How does a small protein grip a surface that is partly exposed aromatic rings and partly polar backbone? This site on a bacterial lipocalin from Sulfurospirillum poses that problem: its loops carry phenylalanines and tyrosines, while a nearby strand offers hydrogen bonds. All structures and binding effects described here are computed, not measured.

Target sequence: MHKLWLMALVFLNAFAYELPTVPSVDMERYLGRWYEIARFDHSFERGCDEVEAFYTLRDDGMIGVENSCFKRATQKKNVAYGRAKVVDEVSRAKLKVTFFWPFYGDYWIVDVAEDYSYAMVSEPSKRYFWILSRTPTIDEDVLSRLLSYANYLGFDTEKIIWRTPLQRDEVRRE

Starting minibinder, 67 residues: QDGLTPLERTQLKRALYEKPLPKLIARVKKEAKSNGEANIGHLAAVEDGKVQIKDLDAWIDYLKANQ

In silico complex, binder last:
């Protein structure tokens, strides 16, 4: 009784239903490099351009995490090393990620392409949001569908910050 | 089997973060001062720790009010 009421109370201000994730993830195919196409203005990424993530399998069975960006203010590459563990063995779509023990952030794979070419990532309270791609660009049709799905799930898509380097070539005109 | 109430277990979990979070915040400030910027992973961990403590404090308040 009390636990059910607390769960309902915790989500009353944000959303009535739990954020869904994909039903199954092949984690081996999820490893490797991802380019950040879109994000919210998370404090830890503020001022970051050229954001990338690189995921590997560690000897201890956890996932190695290397996140990097280029900080415009200092003109320096900023690299963080962390690790992640799967916490839902059925889907393998819910992970906890740490960059400094004992603190973990939730990492929920909300969507992933059948060919693992793109992903949408968040956490249960929808405080964070990412669109990731195997390439620095993403097809407009794919992006449109992802934005529609994010909007359906209740994300404020007007808050999205887009990958800055992807727009360099668009200035060529005339 | 530990004989702890839900409140006592939550308070112990909250106590786990009490010392590490100020140490991490101090480390972030030192990095910003010496390097011009803090490590993005340490910044993320500060945010994670703040969220975790806030959620635990809210849960403790709920448990106190209901028992």
């Amino acid at each position: 009784m009390h636990k059910l009421w607390l769960m309902a109370l915790v989500f009353l201000n944000a959303f009535a239903y739990e954020l869904p994730t994909v039903p199954s993830v092949d984690m081996e195919r999820y490893l490797g490099r991802w380019y950040e196409i879109a994000r919210f203005d998370h404090s830890f990424e503020r001022g970051c351009d050229e954001v990338e993530a690189f995921y590997t399998l560690r000897d201890d069975g956890m996932i190695g995490v290397e996140n990097s960006c280029f900080k415009r203010a200092t003109q320096k590459k900023n690299v963080a090393y962390g690790r992640a563990k799967v916490v839902d063995e059925v889907s393998r779509a819910k992970l906890k990620v740490t960059f400094f023990w004992p603190f973990y952030g939730d990492y929920w794979i909300v969507d992933v392409a059948e060919d693992y070419s793109y992903a949408m990532v968040s956490e249960p309270s929808k405080r964070y949001f990412w669109i990731l791609s195997r390439t620095p660009t993403i097809d407009e049709d794919v992006l449109s569908r992802l934005l529609s799905y994010a909007n359906y799930l209740g994300f404020d898509t007007e808050k999205i910050i887009w990958r800055t380097p992807l727009q360099r070539d668009e200035v060529r005109r005339e | 089997q530990d004989g702890l109430t839900p409140l006592e277990r939550t308070q112990l979990k909250r106590a786990l973060y009490e010392k590490p979070l100020p140490k991490l915040i101090a480390r972030v400030k030192k990095e910003a001062k010496s390097n011009g910027e803090a490590n993005i992973g340490h910044l993320a961990a500060v945010e994670d720790g703040k969220v975790q403590i806030k959620d635990l404090d809210a849960w403790i308040d709920y448990l106190k009010a209901n028992q």

The binder's first helix lays L16, Y17, P20, L21 and L24 against the target loop bearing F100, P102 and F103. Its connecting loop hydrogen-bonds to target T74, N78 and V79, and its second helix runs past target F44, Y104 and R127. Each mutant is built on, and compared with, the best design so far, called the baseline. Substitutions always refer to the binder.

## Mutant 1: L24F+G36Y

The binder receives L24F+G36Y, and the predicted outcome is a large decline in binding. Originally, L24 rests on target F100 and F103, while loop residue G36 only grazes target T74. The mutant cannot be placed reliably, so its contacts are unknown. Losing a flexible glycine may disturb the loop, but this pair alone cannot assign blame.

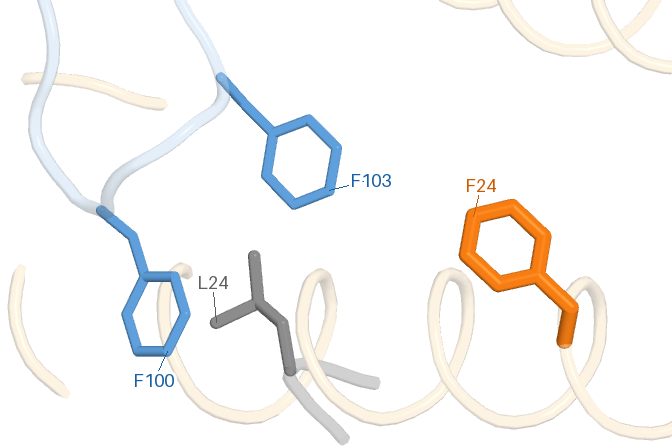
L24F is overlaid on the earlier pose near target F100 and F103, with the old side chain gray, the new one orange and target residues blue. Throughout, dashed lines are the polar contacts of just the one model drawn; the description keeps to bonds found in a majority of the models.

## Mutant 2: R27E+E37W

With R27E+E37W, the binder is predicted to bind far less tightly. R27, in the first helix, scarcely reaches target F100, but loop residue E37 lies against target K71 and hydrogen-bonds to target T74 and N78. No dependable pose emerges. Tryptophan cannot accept hydrogen bonds as a carboxylate does, though the charge reversal at 27 may also matter.

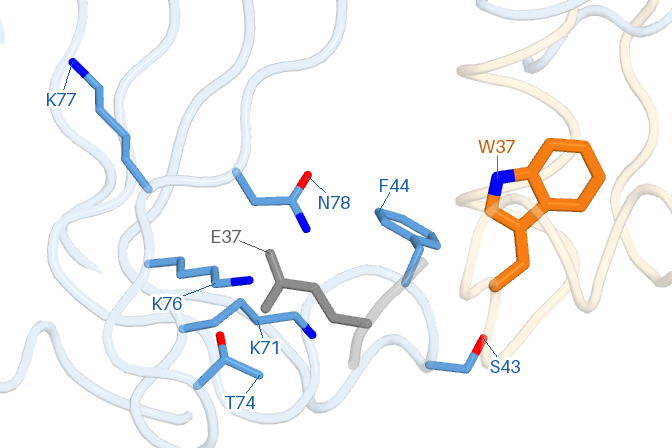
E37W is overlaid on the earlier pose near target K71, T74 and N78.

## Mutant 3: L43I+Q52V

Swap in L43I+Q52V and the design ends up a much weaker binder in the model. In the baseline's second helix, L43 touches target F44 and Q52 hydrogen-bonds to the backbone of target Y104. The mutant's position is uncertain. Both replacements branch at the beta carbon, which helices tend to disfavor, and valine lacks glutamine's amide; either effect could contribute.

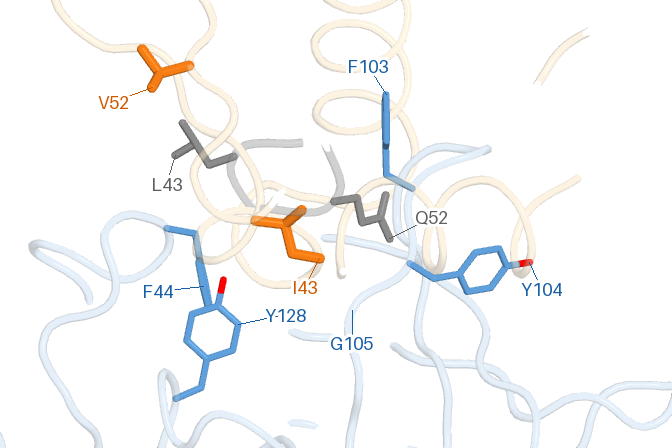
L43I+Q52V is overlaid on the earlier pose near target F44, F103 and Y104.

## Mutant 4: E37D+N39F

The loop receives E37D+N39F, and computed binding falls steeply, leaving no trustworthy pose. Aspartate may be too short for the bonds E37 makes to target T74 and N78. Phenylalanine, meanwhile, has no polar group to replace the bond from N39 to the backbone of target V79.

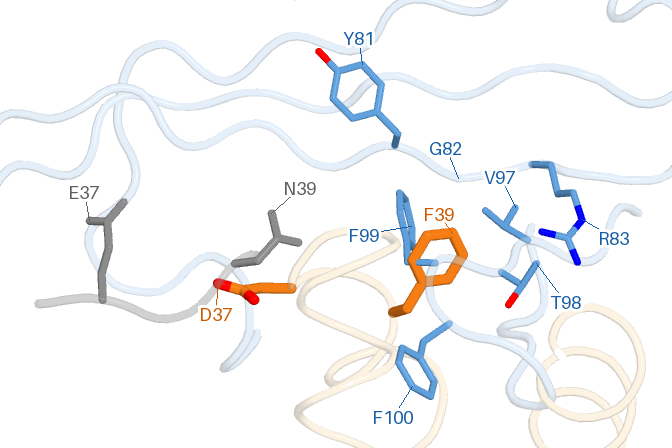
E37D+N39F is overlaid on the earlier pose, with target Y81, R83 and F99 among the residues drawn.

## Mutant 5: L24F

With L24F alone, the binder is expected to bind about as tightly as the baseline. The ring meets target F100 and F103, as leucine does. The second helix gains some contacts, while binder L16 and P20 lose target P102. The substitution is not kept, but it suggests that mutant 1 suffers from G36Y or from the combination.

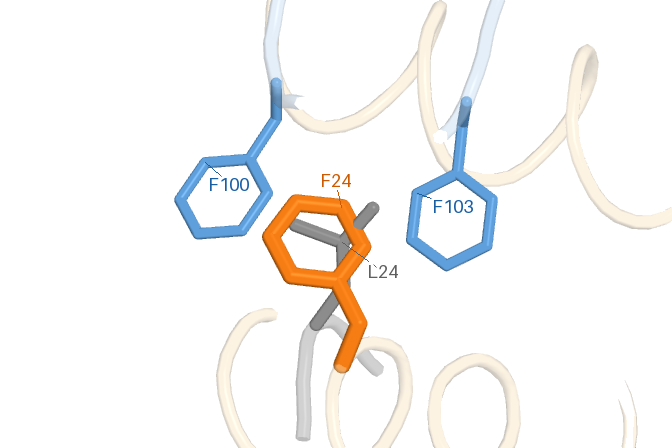
L24F is shown beside target F100 and F103.

## Mutant 6: Y17F+E37P

Swap in Y17F+E37P and predicted binding becomes far weaker. Y17 normally leans on target P102 and F103; the mutant gives no reliable structure for comparison. Y17F removes only a hydroxyl, whereas E37P removes a hydrogen-bonding side chain and constrains the loop. Proline is the likelier culprit, although it is not tested alone.

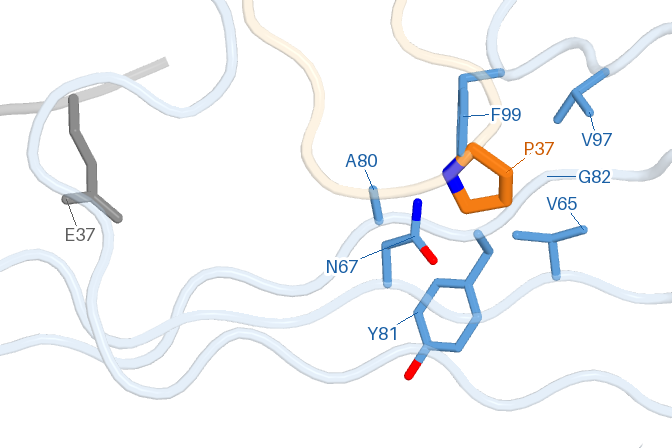
E37P is overlaid on the earlier pose, with target N67, A80 and F99 among the residues drawn.

## Mutant 7: N39H

The substitution is N39H, and the predicted outcome is a decline. Histidine preserves the bond to the backbone of target V79 and the contact with target A80. Nearby, however, binder N35 and A38 lose their backbone hydrogen bonds to target K76 and N78. The larger ring plausibly keeps its own partners by displacing its neighbors.

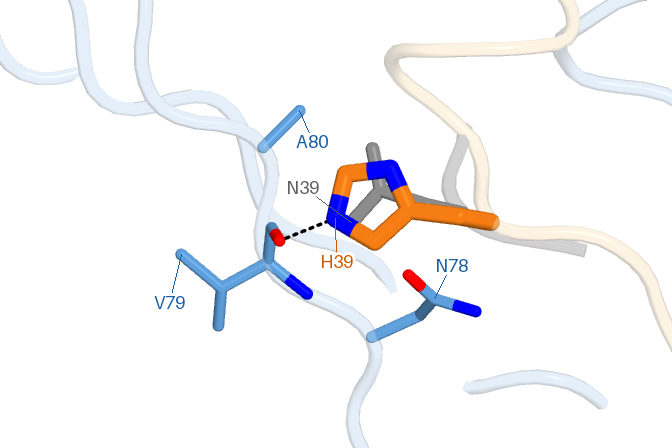
N39H is shown beside target N78, V79 and A80.

## Mutant 8: P20M+D48F

With P20M+D48F, the binder is predicted to bind more tightly. D48 touches target Y104 and hydrogen-bonds to the backbone of target G105; F48 gives up that bond and nestles among target F99, Y104, G105 and Y128. M20 retains proline's partners, target P102 and F103. New hydrogen bonds join binder Y17 to the backbone of target P102, and binder E47 to target Y128.

An aromatic patch probably suits a ring better than a carboxylate, which is costly to strip of water. Replacing proline may also steady the first helix, so the credit cannot be divided. This mutant becomes the baseline.

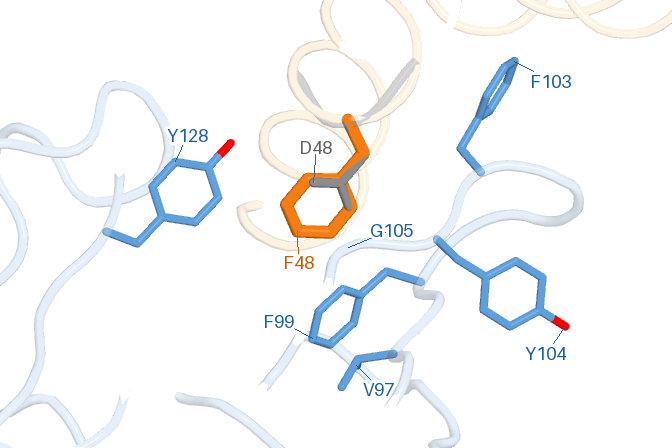
D48F is shown among target F99, Y104, G105 and Y128.

## Mutant 9: L24I

Swap in L24I and the modelled binder performs much like the baseline. Isoleucine still covers target F100 and F103, and binder F48 picks up target F103. Position 24 seems tolerant of different hydrophobic shapes. Leucine stays.

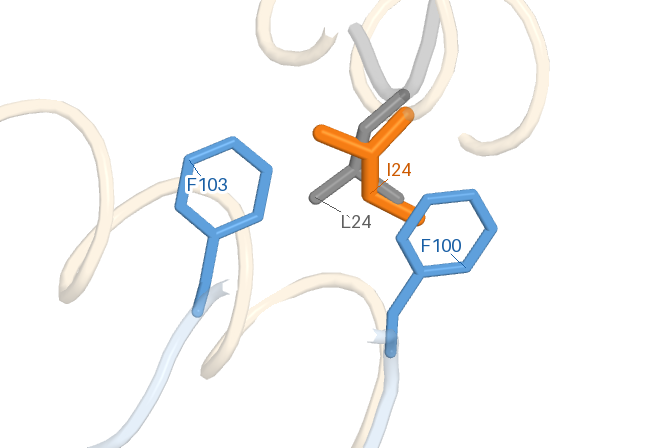
L24I is shown beside target F100 and F103.

## Mutant 10: L21F

The first helix receives L21F, and the predicted outcome is an improvement. Both side chains contact target F103, but a ring may fit against it more fully. Binder F48 also gains target F103, and Q52 settles against target Y104, suggesting a snugger fit around this loop. As the sole substitution, L21F earns the credit and joins P20M+D48F in the baseline.

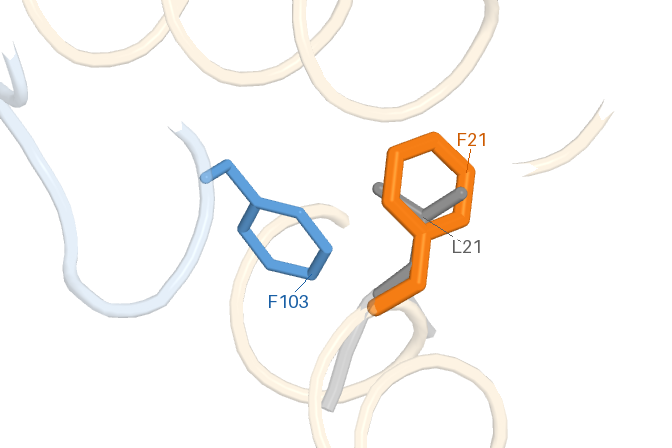
L21F is shown beside target F103.

## Mutant 11: K13E+Y17H

With K13E+Y17H, computed binding is about as tight as before. Position 13 has no lasting target contact with either charge. H17 reproduces tyrosine's packing against target P102 and F103 and its bond to the P102 backbone. Binder A45 loses target F100 at no evident cost. Neither substitution is kept.

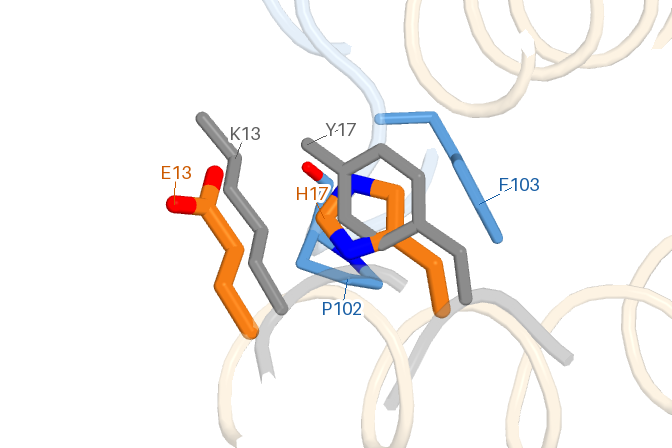
K13E+Y17H is shown with target P102 and F103.

## Mutant 12: M20S+V51I

Swap in M20S+V51I and the binder ends up roughly level with the baseline in predicted strength. M20 by now reaches target W101 as well as P102 and F103; serine keeps only the latter pair. I51, like valine, rests against target R127. Unless the substitutions offset each other, the W101 contact seems dispensable. The baseline stands.

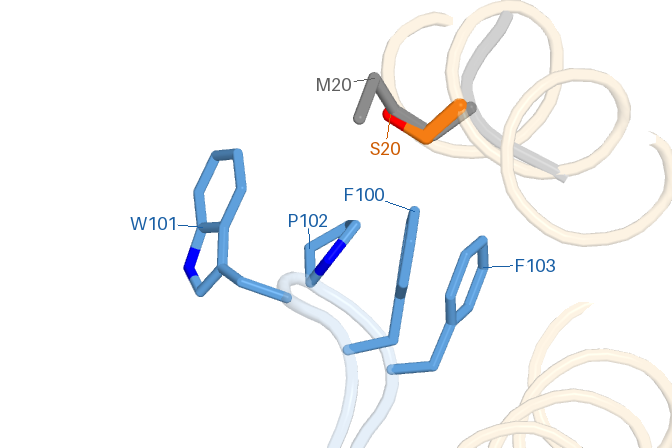
M20S is shown beside target W101, P102 and F103.

## Mutant 13: M20Q+G41Q

The binder receives M20Q+G41Q, and predicted binding drops sharply. Q20 keeps methionine's partners. G41, early in the second helix, only brushes target A80 and F99, whereas glutamine presses against them. Binder N35 loses its backbone bond to target K76, and N39 and I40 lose target A80 and S68, respectively. Added bulk at 41 probably wedges this region apart, though it is not isolated.

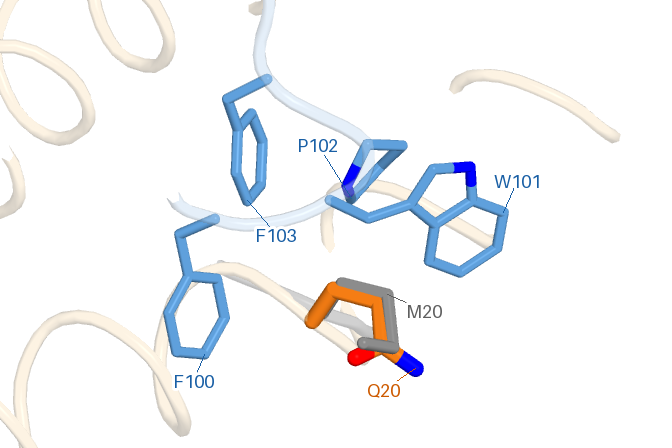
M20Q is shown beside target W101, P102 and F103.

## Mutant 14: L24G+Q52N

With L24G+Q52N, the binder is expected to bind less tightly. Glycine loses target F103 and hardly reaches F100. The shorter N52 keeps the bond to the backbone of target Y104 but loses glutamine's packing against F103 and Y104. Binder H42 also leaves target F100, and E47 loses a hydrogen bond to target S43. Thinner coverage of the aromatic loop is a reasonable explanation.

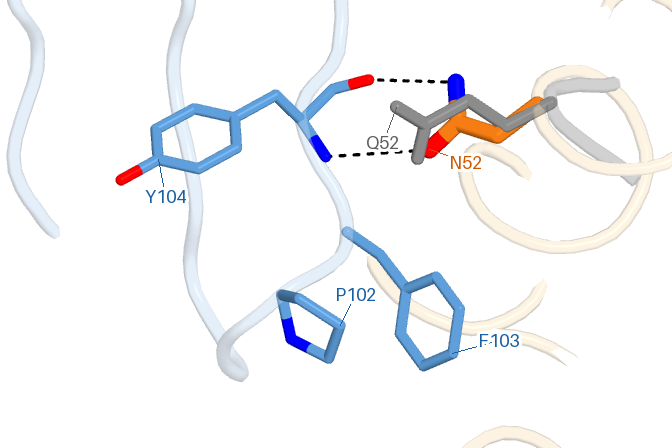
Q52N is shown beside target P102, F103 and Y104.

## Mutant 15: Y17H

Swap in Y17H alone and modelled binding stays close to the baseline. Histidine still lies against target P102 and F103, this time without the bond to the P102 backbone. That bond therefore appears to contribute little. Tyrosine stays.

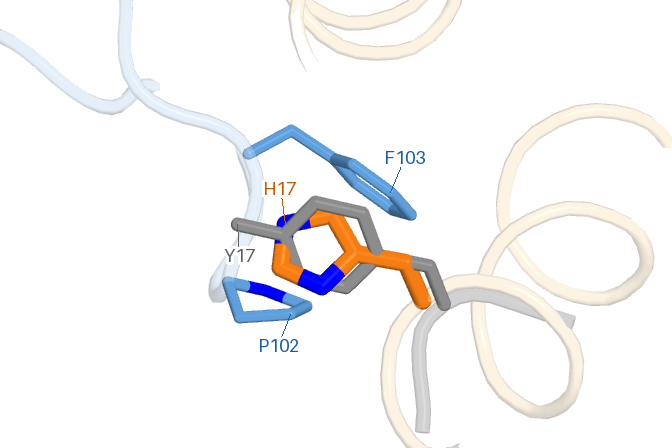
Y17H is shown beside target P102 and F103.

## Mutant 16: D61A

The substitution is D61A, and the predicted outcome is essentially no change. Neither side chain makes a persistent target contact from this spot late in the second helix, which probably explains the indifference. It is not carried forward.

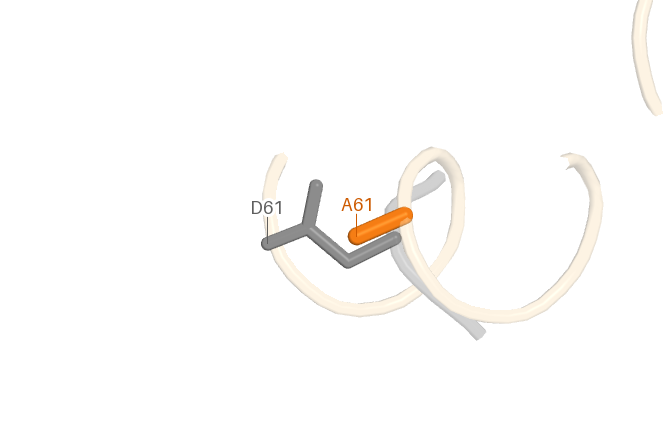
D61A is shown with no target residue close enough to draw.

## Mutant 17: T10F+A45I

With T10F+A45I, the binder is predicted to hold the target less tightly. Position 10 remains off the interface. A45 touches target F100, while isoleucine instead meets target T98, F99 and F103. Binder F48 loses those same F99 and F103 rings and gains target F44. The likely reading is that I45 competes with F48 for space, although an effect of T10F cannot be excluded.

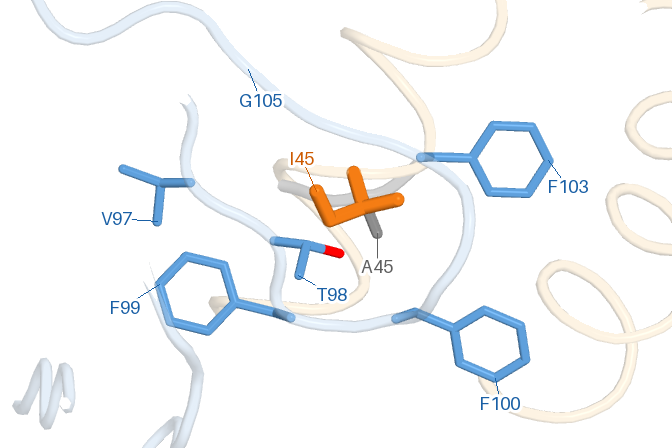
A45I is shown among target T98, F99, F100 and F103.

## Mutant 18: L24M+L43P

Swap in L24M+L43P and the design ends up a far weaker predicted binder. M24 keeps target F100 and F103, but P43 loses leucine's contact with target F44. The whole binder shifts, making some new contacts while losing the bonds from N35 and E37 to target K76 and T74. Since other sizeable hydrophobic residues are tolerated at 24, proline distorting the second helix is the more plausible cause.

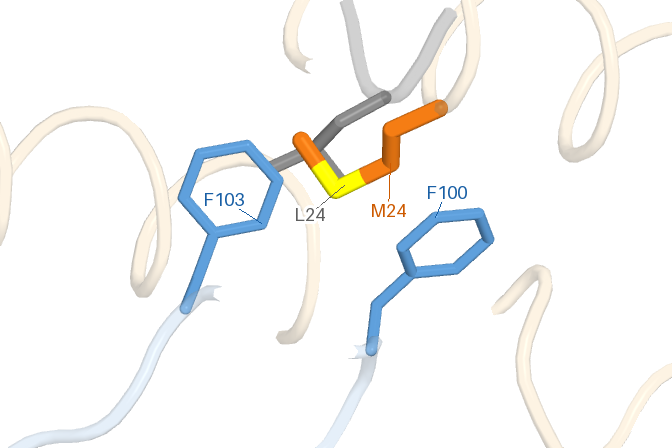
L24M is shown beside target F100 and F103.

## What this target wants

The best design overall carries P20M+L21F+D48F. It is predicted to bind better than the start, with a confidently modelled interface.

Final sequence: QDGLTPLERTQLKRALYEKMFPKLIARVKKEAKSNGEANIGHLAAVEFGKVQIKDLDAWIDYLKANQ

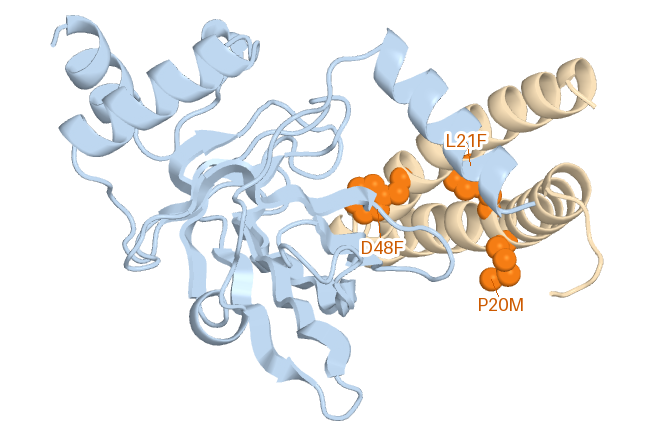
The final complex shows the target in pale blue and the binder in pale orange, with the side chains of P20M+L21F+D48F as orange spheres.

The predictions favor hydrophobic coverage of the target's aromatic loop from both helices. On the binder, that means phenylalanine at 21 against target F103, and phenylalanine at 48 among target F99, F103, Y104 and Y128, though the latter's benefit is seen only alongside P20M. Binder position 24 accepts leucine, isoleucine or phenylalanine, 17 accepts tyrosine or histidine, and 20 appears to accept serine as well as methionine. Glutamine at 52 supplies both packing and a hydrogen bond, and leucine at 43 covers target F44.

On the polar side, the predictions favor preserving binder N35 through I40, including G36, E37 and N39, with that segment's hydrogen bonds to target T74, K76, N78 and V79. They also favor small residues at binder 41 and 45. The warnings come mostly from paired substitutions and are therefore tentative: avoid bulk in the connecting loop, replacing E37, proline or beta branching at 43, shortening 52, or stripping the side chain from 24.